The target is the stress-response A/B barrel domain-containing protein from Actinomycetes.

Target sequence: MIVHTLIYRFPETTRAEDLDAFFAAARELVVSTGLMTGFDVKPHLMLPADERARGMTAAYIVQFACDDLEALAKFSELPAVFDFITDWKERLGFEAAYANHEQLDLTPASYCTLPGDDPRTPSRTSRSDGAPGPTSRVESQ

Starting nanobody, numbered sequentially along the chain: QVQLVESGGGLVQVGGSLRLSCVVSGSVSVSLRLGWYRQAPGKRREMVADIRTSGRIDYAGSVKGRFTISRDNAKKTSYLQMNNVKPEDTGVYYCRLLYSGAYWGQGTQVTVSS

In silico complex, binder last:
């Protein structure tokens, strides 16, 4: 399963109703293609440490998933996707970063804690070899 | 399958009004970029009005102030309200939706008579 993750920052002047409209329209676009298997958006969870991040925090995270890179490439090449991003970016002035990645595994490591247990040695990362497939995403979108 | 069906064309007198409709069907949103185009005999098809996913609207200079594009997401329908029509408004009017490419309706004839 391939995941497309975006993180967004919006100008401080952005109205809440405009954000709601943007993410509702994004969900509708993604779902209507039939190429994606999910779509979700969550706000950034504020911490006191954010003051030390010096503007490195995002305001929202979006994820949507598909079966393989071929489906994601097809989605990314839809004229409607390019038009959507260009139009909304012009209106809202947001900045975004994205990554295309395999589904993450966040399950805790298990250990054998006694003699005779089968110790589970912490392995290298479960990531693939680090050579991502071709990504067609334009950075500014 | 994506389909667009225009309606509301016909004969209208100079200075009169006419309302065109475009019903969008299939597994796509009418909130995608949608435009109205027209083609007079012997001329190229030209943009008349366009509405973007954000709600931004653009008009051809020749119709600005006289025509109004709108949409109703619940009915999956776009409208083109044509007011104060002129002889030069005569032509076939097409609805266009941008998705995996351009999708066009069959067109509806508008004829402006004196």
């Amino acid at each position: 399963m391939i995941v497309h993750t975006l993180i967004y920052r919006f100008p401080e002047t952005t109205r809440a109703e405009d954000l709601d409209a943007f993410f509702a329209a994004a969900r509708e676009l993604v779902v209507s293609t039939g190429l994606m298997t999910g779509f979700d958006v969550k706000p950034h969870l504020m911490l006191p440490a954010d003051e030390r991040a010096r503007g490195m925090t995002a305001a929202y995270i979006v994820q949507f998933a598909c079966d393989d890179l071929e489906a994601l490439a097809k989605f990314s090449e839809l004229p409607a996707v390019f038009d959507f991003i260009t139009d909304w970016k012009e209106r809202l002035g947001f900045e975004a970063a994205y990554a295309n990645h395999e589904q993450l595994d966040l399950t805790p490591a298990s250990y054998c804690t006694l003699p005779g247990d089968d110790p589970r040695t912490p392995s290298r990362t479960s990531r693939s070899d680090g050579a991502p497939g071709p990504t067609s995403r334009v950075e500014s979108q | 399958q994506v389909q667009l069906v225009e309606s509301g064309g016909g004969l209208v007198q100079v200075g009169g009004s006419l309302r065109l409709s475009c019903v969008v069907s299939g597994s796509v949103s009418v909130s995608l970029r949608l435009g109205w185009y027209r083609q007079a005999p012997g001329k190229r098809r030209e943009m008349v009005a366009d509405i973007r996913t954000s709600g931004r609207i653009d008009y051809a200079g020749s119709v600005k102030g006289r025509f109004t594009i709108s949409r109703d997401n619940a009915k999956k329908t776009s409208y083109l309200q044509m007011n104060n029509v002129k002889p030069e408004d005569t032509g076939v009017y097409y609805c266009r939706l941008l998705y995996s490419g351009a999708y066009w309706g069959q067109g509806t004839q508008v004829t402006v008579s004196s």

All structures and effects described here are computed predictions that have not been verified by measurement.

Once Gly55Asp is introduced, the predicted interaction between the nanobody and the target weakens sharply. Gly55, in CDR2, only grazes target Arg91, and with aspartate there the binder has no reliable placement. The nearby positive charge might seem to invite an acid, but the loop may depend on backbone angles that glycine adopts more easily. The starting nanobody remains the reference, the best design so far and the basis for the next.

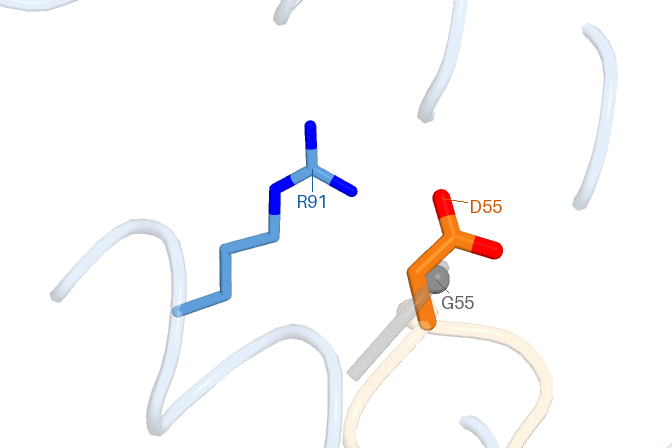
Gly55Asp beside target Arg91, with the old side chain in gray, the new one in orange and the target in blue. These views use one predicted model apiece and draw its polar contacts as dashes; only those that persist from model to model count as bonds in the text.

Swapping in Ser100Met+Gly101Val is expected to leave the nanobody a much weaker binder. These CDR3 residues lie at the interface rim, Ser100 brushing target Leu78 and Pro79, and Gly101 brushing Pro79. The design has no well-defined binding mode and is dropped. The rim may lack room for larger hydrophobic groups, although the two effects cannot be separated.

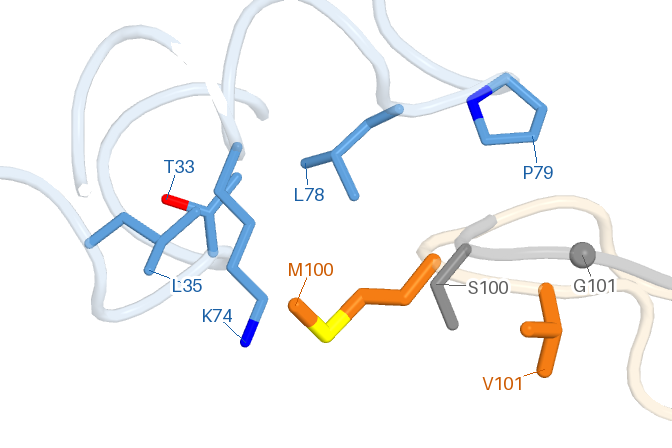
Ser100Met+Gly101Val with target Thr33, Leu35, Lys74, Leu78 and Pro79.

The Ser27Gly+Leu34Thr+Thr53Ser design is predicted to bind the target better. In CDR1, position 27 still skims target Ser32, and position 34 has no lasting contact before or after. In CDR2, Thr53 lies against target Phe84 and hydrogen-bonds to Asp87 and Trp88, whereas serine keeps only the bond to Trp88. Binder Ser54 gains packing against target Arg91. These contacts do not clearly explain the gain, and all three substitutions enter the reference together.

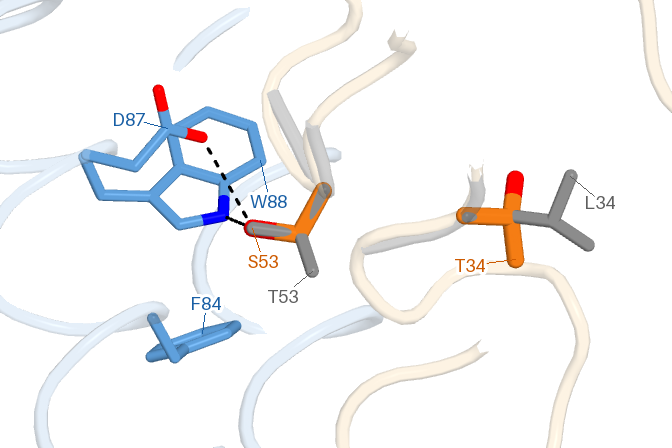
Thr53Ser and Leu34Thr with target Phe84, Asp87 and Trp88.

With Gly27Leu+Ser100Arg+Gly101Val introduced, the modelled interaction weakens greatly. Small residues that lightly touch target Ser32, Leu78 and Pro79 all become larger, and no dependable complex emerges. Gly101Val has now appeared in two unfavorable designs, which casts suspicion on it without isolating it. The reference is unchanged.

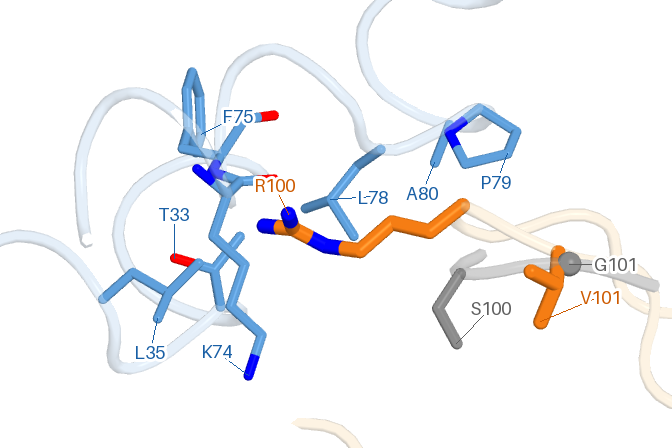
Ser100Arg and Gly101Val overlaid on the reference pose, near target Lys74, Phe75, Leu78 and Pro79.

Swapping in Tyr99Leu is predicted to make the nanobody a stronger binder. In CDR3, leucine preserves the packing against target Thr33 and the main-chain hydrogen bond with target Ala80, while giving up the tyrosine's contact with target Leu78. The gains appear in CDR1: binder Val28 packs against target Ser32, binder Ser29 forms a backbone hydrogen bond with that same serine, and binder Leu32 meets target Leu29. The smaller hydrophobic side chain plausibly lets CDR1 settle closer to this target helix. This design becomes the reference.

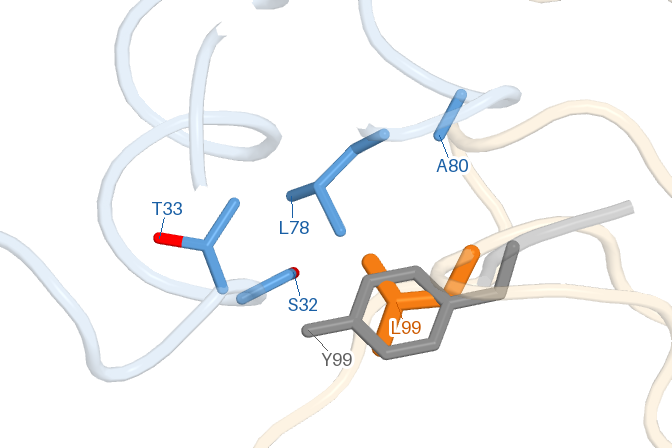
Tyr99Leu with target Ser32, Thr33, Leu78 and Ala80.

For the Leu99Met design, the prediction is far poorer binding. Leu99 rests on target Thr33 and bonds through its backbone to target Ala80, but with methionine the binder cannot be placed with confidence. Both side chains are hydrophobic and similar in size, so leucine's branched, less flexible shape may be what suits this site. Leu99 is retained.

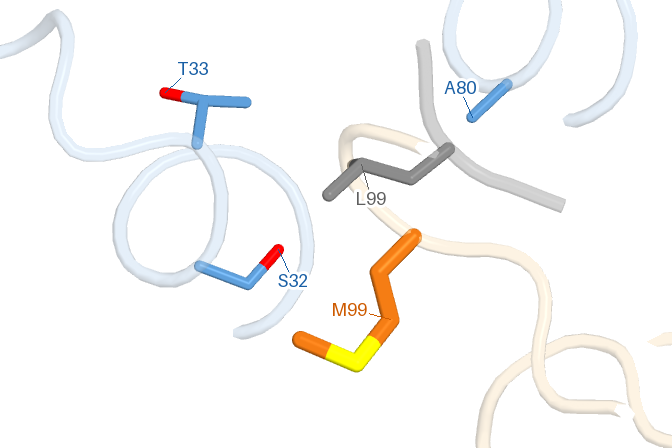
Leu99Met with target Ser32, Thr33 and Ala80.

Once Ser29Arg is introduced, the computed interaction becomes much weaker. Binder Ser29 sits close against the helix, contacting target Glu28 and making a backbone hydrogen bond to target Ser32. Arginine could in principle pair with the glutamate, yet the design finds no settled orientation, probably because the side chain is too long for so close an approach. The reference stands.

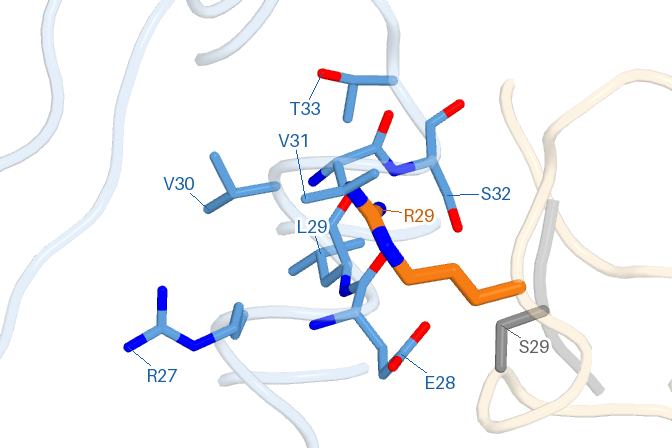
Ser29Arg overlaid on the reference pose, along target residues Arg27 to Thr33.

Swapping in Arg33His+Leu99Glu+Gly101Ile gives a far weaker predicted binder. In CDR1, Arg33 forms a salt bridge with target Asp83, which the shorter, mostly neutral histidine is unlikely to reproduce. Glutamate puts a charge where Leu99 meets target Thr33, and isoleucine adds bulk beside target Pro79. Any of these could account for the lack of a credible complex, and none is kept.

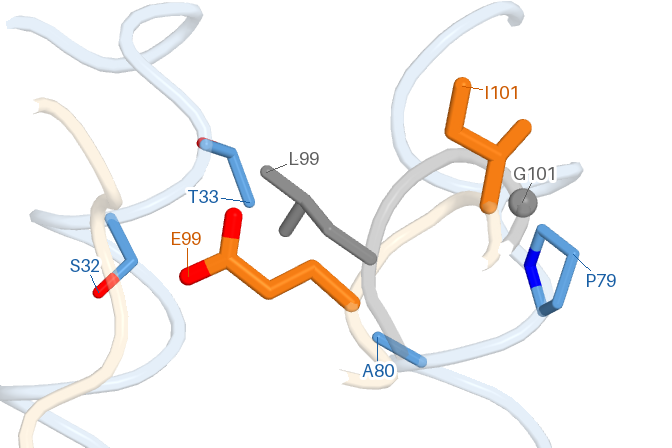
Gly101Ile and Leu99Glu overlaid on the reference pose, with target Ser32, Thr33, Pro79 and Ala80.

The Ser29Ala+Ser100Asp design is expected to bind the target more tightly. Ala29 keeps the packing against target Glu28 and the backbone hydrogen bond to target Ser32, so the serine hydroxyl appears dispensable. Asp100, like the serine before it, only skirts target Leu78 and Pro79. Binder Leu32 gains contact with target Ser32, suggesting a closer fit of CDR1, though neither substitution can be credited alone. Both are carried into the reference.

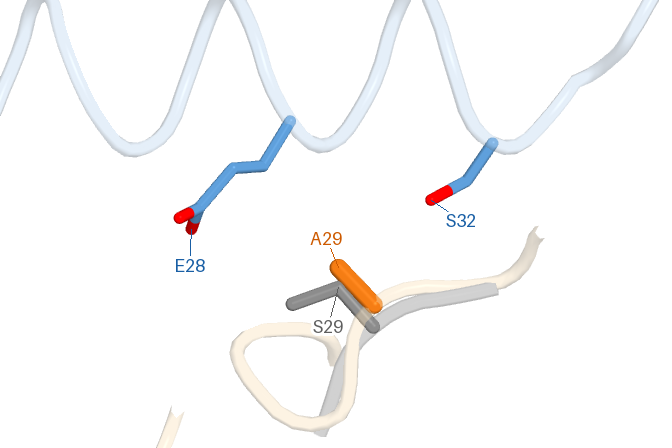
Ser29Ala with target Glu28 and Ser32.

When Ala29Leu+Arg52Asn is introduced, the predicted interaction weakens severely. Leucine enlarges the side chain facing target Glu28. In CDR2, Arg52 forms a salt bridge with target Asp83 and lies against Asp87, and asparagine has neither its charge nor its reach. The binder's position becomes uncertain, perhaps through both crowding and lost charge pairing, and the design is set aside.

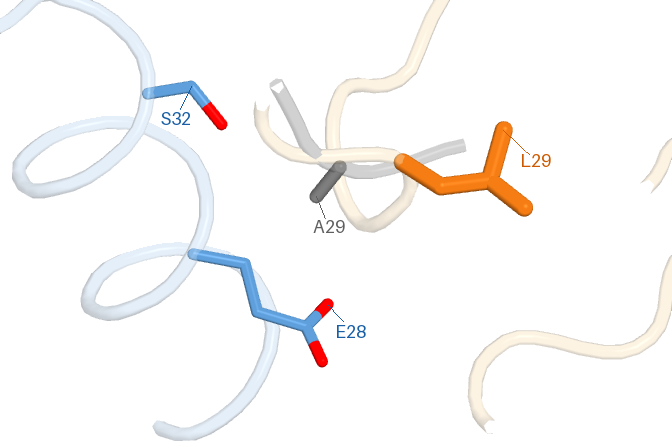
Ala29Leu overlaid on the reference pose, with target Glu28 and Ser32.

Swapping in Gly27Lys+Val28Tyr+Ser53Trp is computed to leave a much weaker binder. In the reference, Gly27 grazes target Val31 and Ser32, and binder Val28 leans on that serine. Ser53 now fits against target Phe84 and Trp88, with a hydrogen bond to Trp88 and a backbone hydrogen bond to Asp87. Tryptophan is probably too large for this niche, though the CDR1 changes may also contribute. No reliable binding mode results, and the reference is kept.

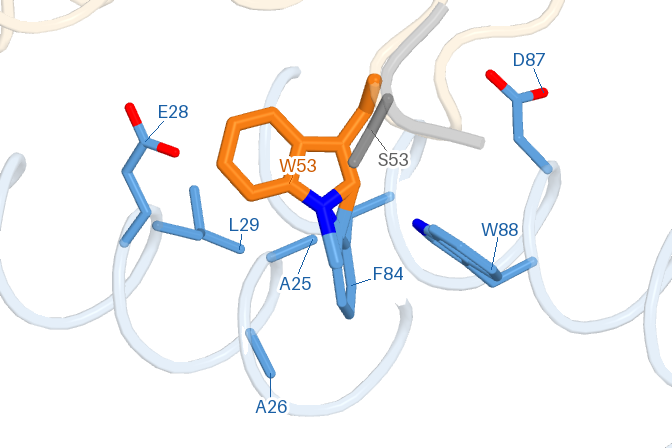
Ser53Trp among target Ala25, Leu29, Phe84, Asp87 and Trp88.

The Gly27Phe+Ser53Ile+Ser54Trp design is predicted to bind far less well. Ser54 hydrogen-bonds to target Asp87 through both backbone and side chain and packs against target Trp88. Replacing it together with Ser53 strips the hydroxyls from the CDR2 tip and adds bulk, while phenylalanine enlarges a marginal CDR1 position. The complex is left undefined, which suggests that nearby target aromatics are not enough to make large hydrophobic residues suitable. The substitutions are discarded.

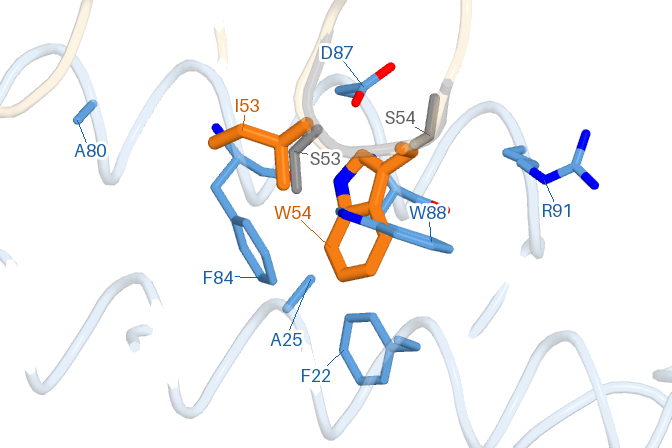
Ser54Trp and Ser53Ile overlaid on the reference pose, with target Phe22, Phe84, Asp87, Trp88 and Arg91.

Once Ser53Thr+Leu99Tyr is introduced, the modelled interaction weakens markedly. The pair restores two starting residues, adding a methyl group beside target Phe84 and Trp88 and an aromatic ring beside target Thr33, and the binder loses its defined placement. The direction agrees with the earlier gain from Tyr99Leu. However, both residues make contacts in the starting complex, so their cost probably depends on the substitutions made since. The reference keeps Ser53 and Leu99.

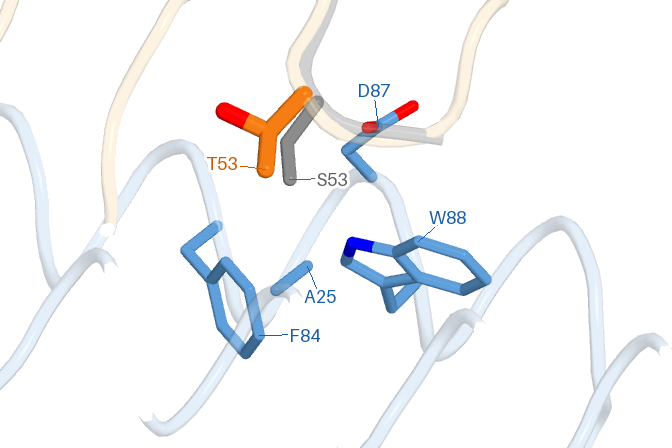
Ser53Thr overlaid on the reference pose, with target Ala25, Phe84, Asp87 and Trp88.

Swapping in Arg33Ala+Ser54Phe+Leu98Met is expected to yield a far weaker binder. Alanine removes the charge that pairs with target Asp83, and phenylalanine removes the hydroxyl that bonds to target Asp87. In CDR3, methionine replaces a leucine seated against target Pro79, Ala80 and Asp83. With all three loops altered and no trustworthy complex to inspect, the loss cannot be apportioned. The reference does not change.

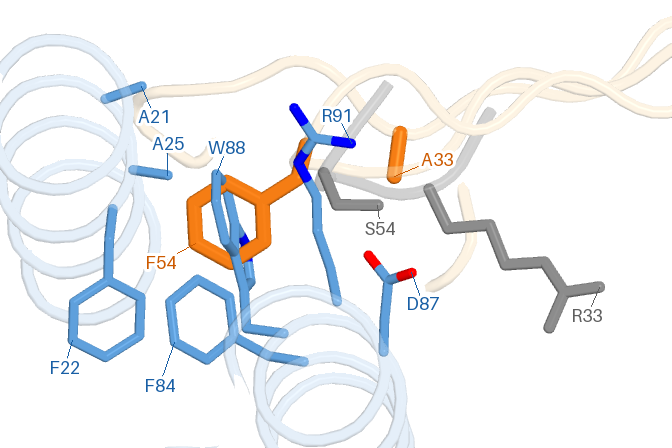
Ser54Phe and Arg33Ala overlaid on the reference pose, with target Phe22, Phe84, Asp87, Trp88 and Arg91.

For the Leu32Ala design, predicted binding is much poorer. Binder Leu32 reaches from CDR1 to target Leu29 and Ser32, and shortening it leaves the nanobody without a clear docking position. Alanine presumably cannot span that gap, which points to this hydrophobic contact as an important support for the interface. Leu32 stays in the reference.

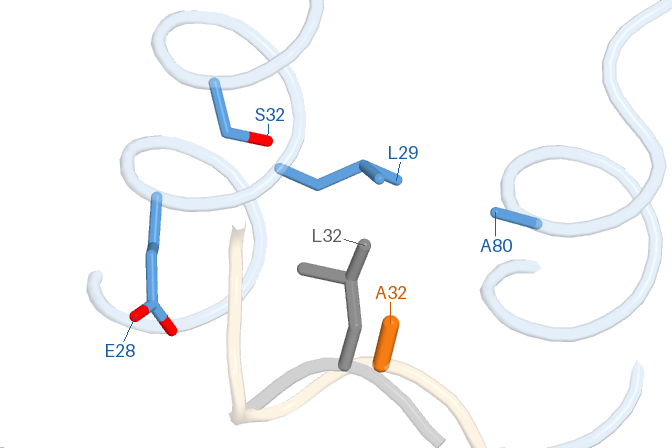
Leu32Ala with target Glu28, Leu29, Ser32 and Ala80.

Once Ala29Leu is introduced alone, the computed interaction weakens greatly. Leucine still touches target Glu28, but the backbone hydrogen bond to target Ser32 disappears. Binder Leu32 also loses contact with that serine, and binder Leu99 parts from target Thr33. The larger side chain appears to prop the nanobody away from the helix, consistent with the result for arginine and the tolerance of serine and alanine. Ala29 is retained.

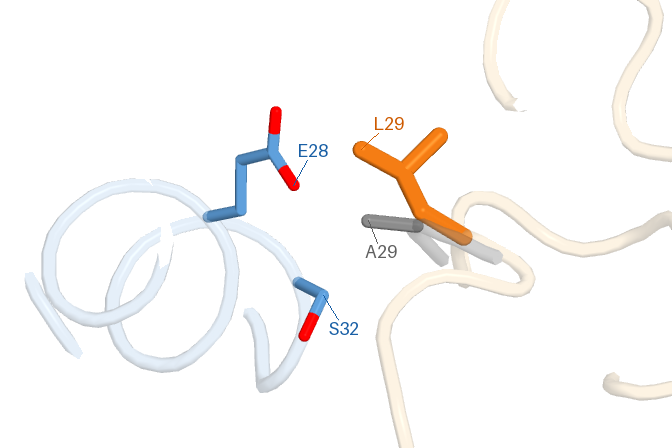
Ala29Leu with target Glu28 and Ser32.

Swapping in Leu32Gln+Ser54Trp+Leu99Tyr is predicted to leave the nanobody a much weaker binder. Glutamine brings a polar amide to target Leu29, tryptophan replaces the hydroxyl facing target Asp87, and tyrosine returns beside target Thr33. The design has no convincing bound arrangement. Each change is a plausible cause, and none is adopted.

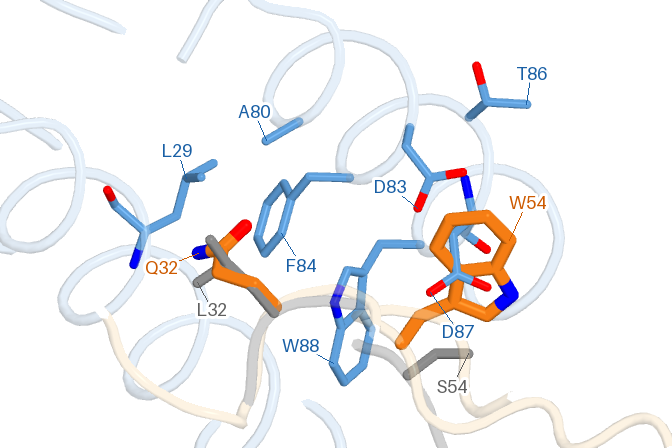
Ser54Trp and Leu32Gln overlaid on the reference pose, with target Leu29, Phe84, Asp87 and Trp88.

The best design overall is Ser27Gly+Ser29Ala+Leu34Thr+Thr53Ser+Tyr99Leu+Ser100Asp. It is predicted to bind far better than the starting nanobody, and its interface is modelled with confidence.

Final sequence: QVQLVESGGGLVQVGGSLRLSCVVSGGVAVSLRTGWYRQAPGKRREMVADIRSSGRIDYAGSVKGRFTISRDNAKKTSYLQMNNVKPEDTGVYYCRLLLDGAYWGQGTQVTVSS

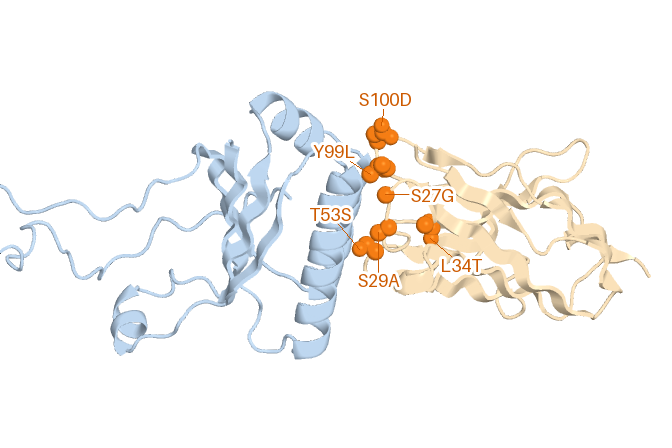
The whole final complex, with the target in pale blue, the binder in pale orange and the side chains that differ from the start as orange spheres.

The predictions favor a binder that lies close against two target helices. Along the helix bearing target Glu28 to Thr33, they favor a small residue at binder position 29, which permits the backbone hydrogen bond to target Ser32. Binder Val28, Leu32 and Leu99 supply aliphatic packing here, and binder Ser31 hydrogen-bonds to target Glu28. Single substitutions give the firmest evidence: leucine is preferred to alanine at position 32, and to both tyrosine and methionine at position 99.

Along the helix bearing target Pro79 to Arg91, the favored binder packs Leu98 against the first turn and pairs the backbone of Leu99 with target Ala80. It meets the acidic face with arginines, Arg33 and Arg52 at target Asp83 and Arg56 at target Glu90. Small hydroxyl side chains at binder positions 53 and 54 fit against target Phe84, Asp87 and Trp88. These preferences are less certain, because they rest on modelled contacts and combined substitutions.

The predictions disfavor large residues at binder position 29 and aspartate in place of Gly55. Designs that remove Arg33 or Arg52, or place bulky groups at positions 27, 53, 54, 100 or 101, also have much weaker predicted binding, although those changes occur only alongside others.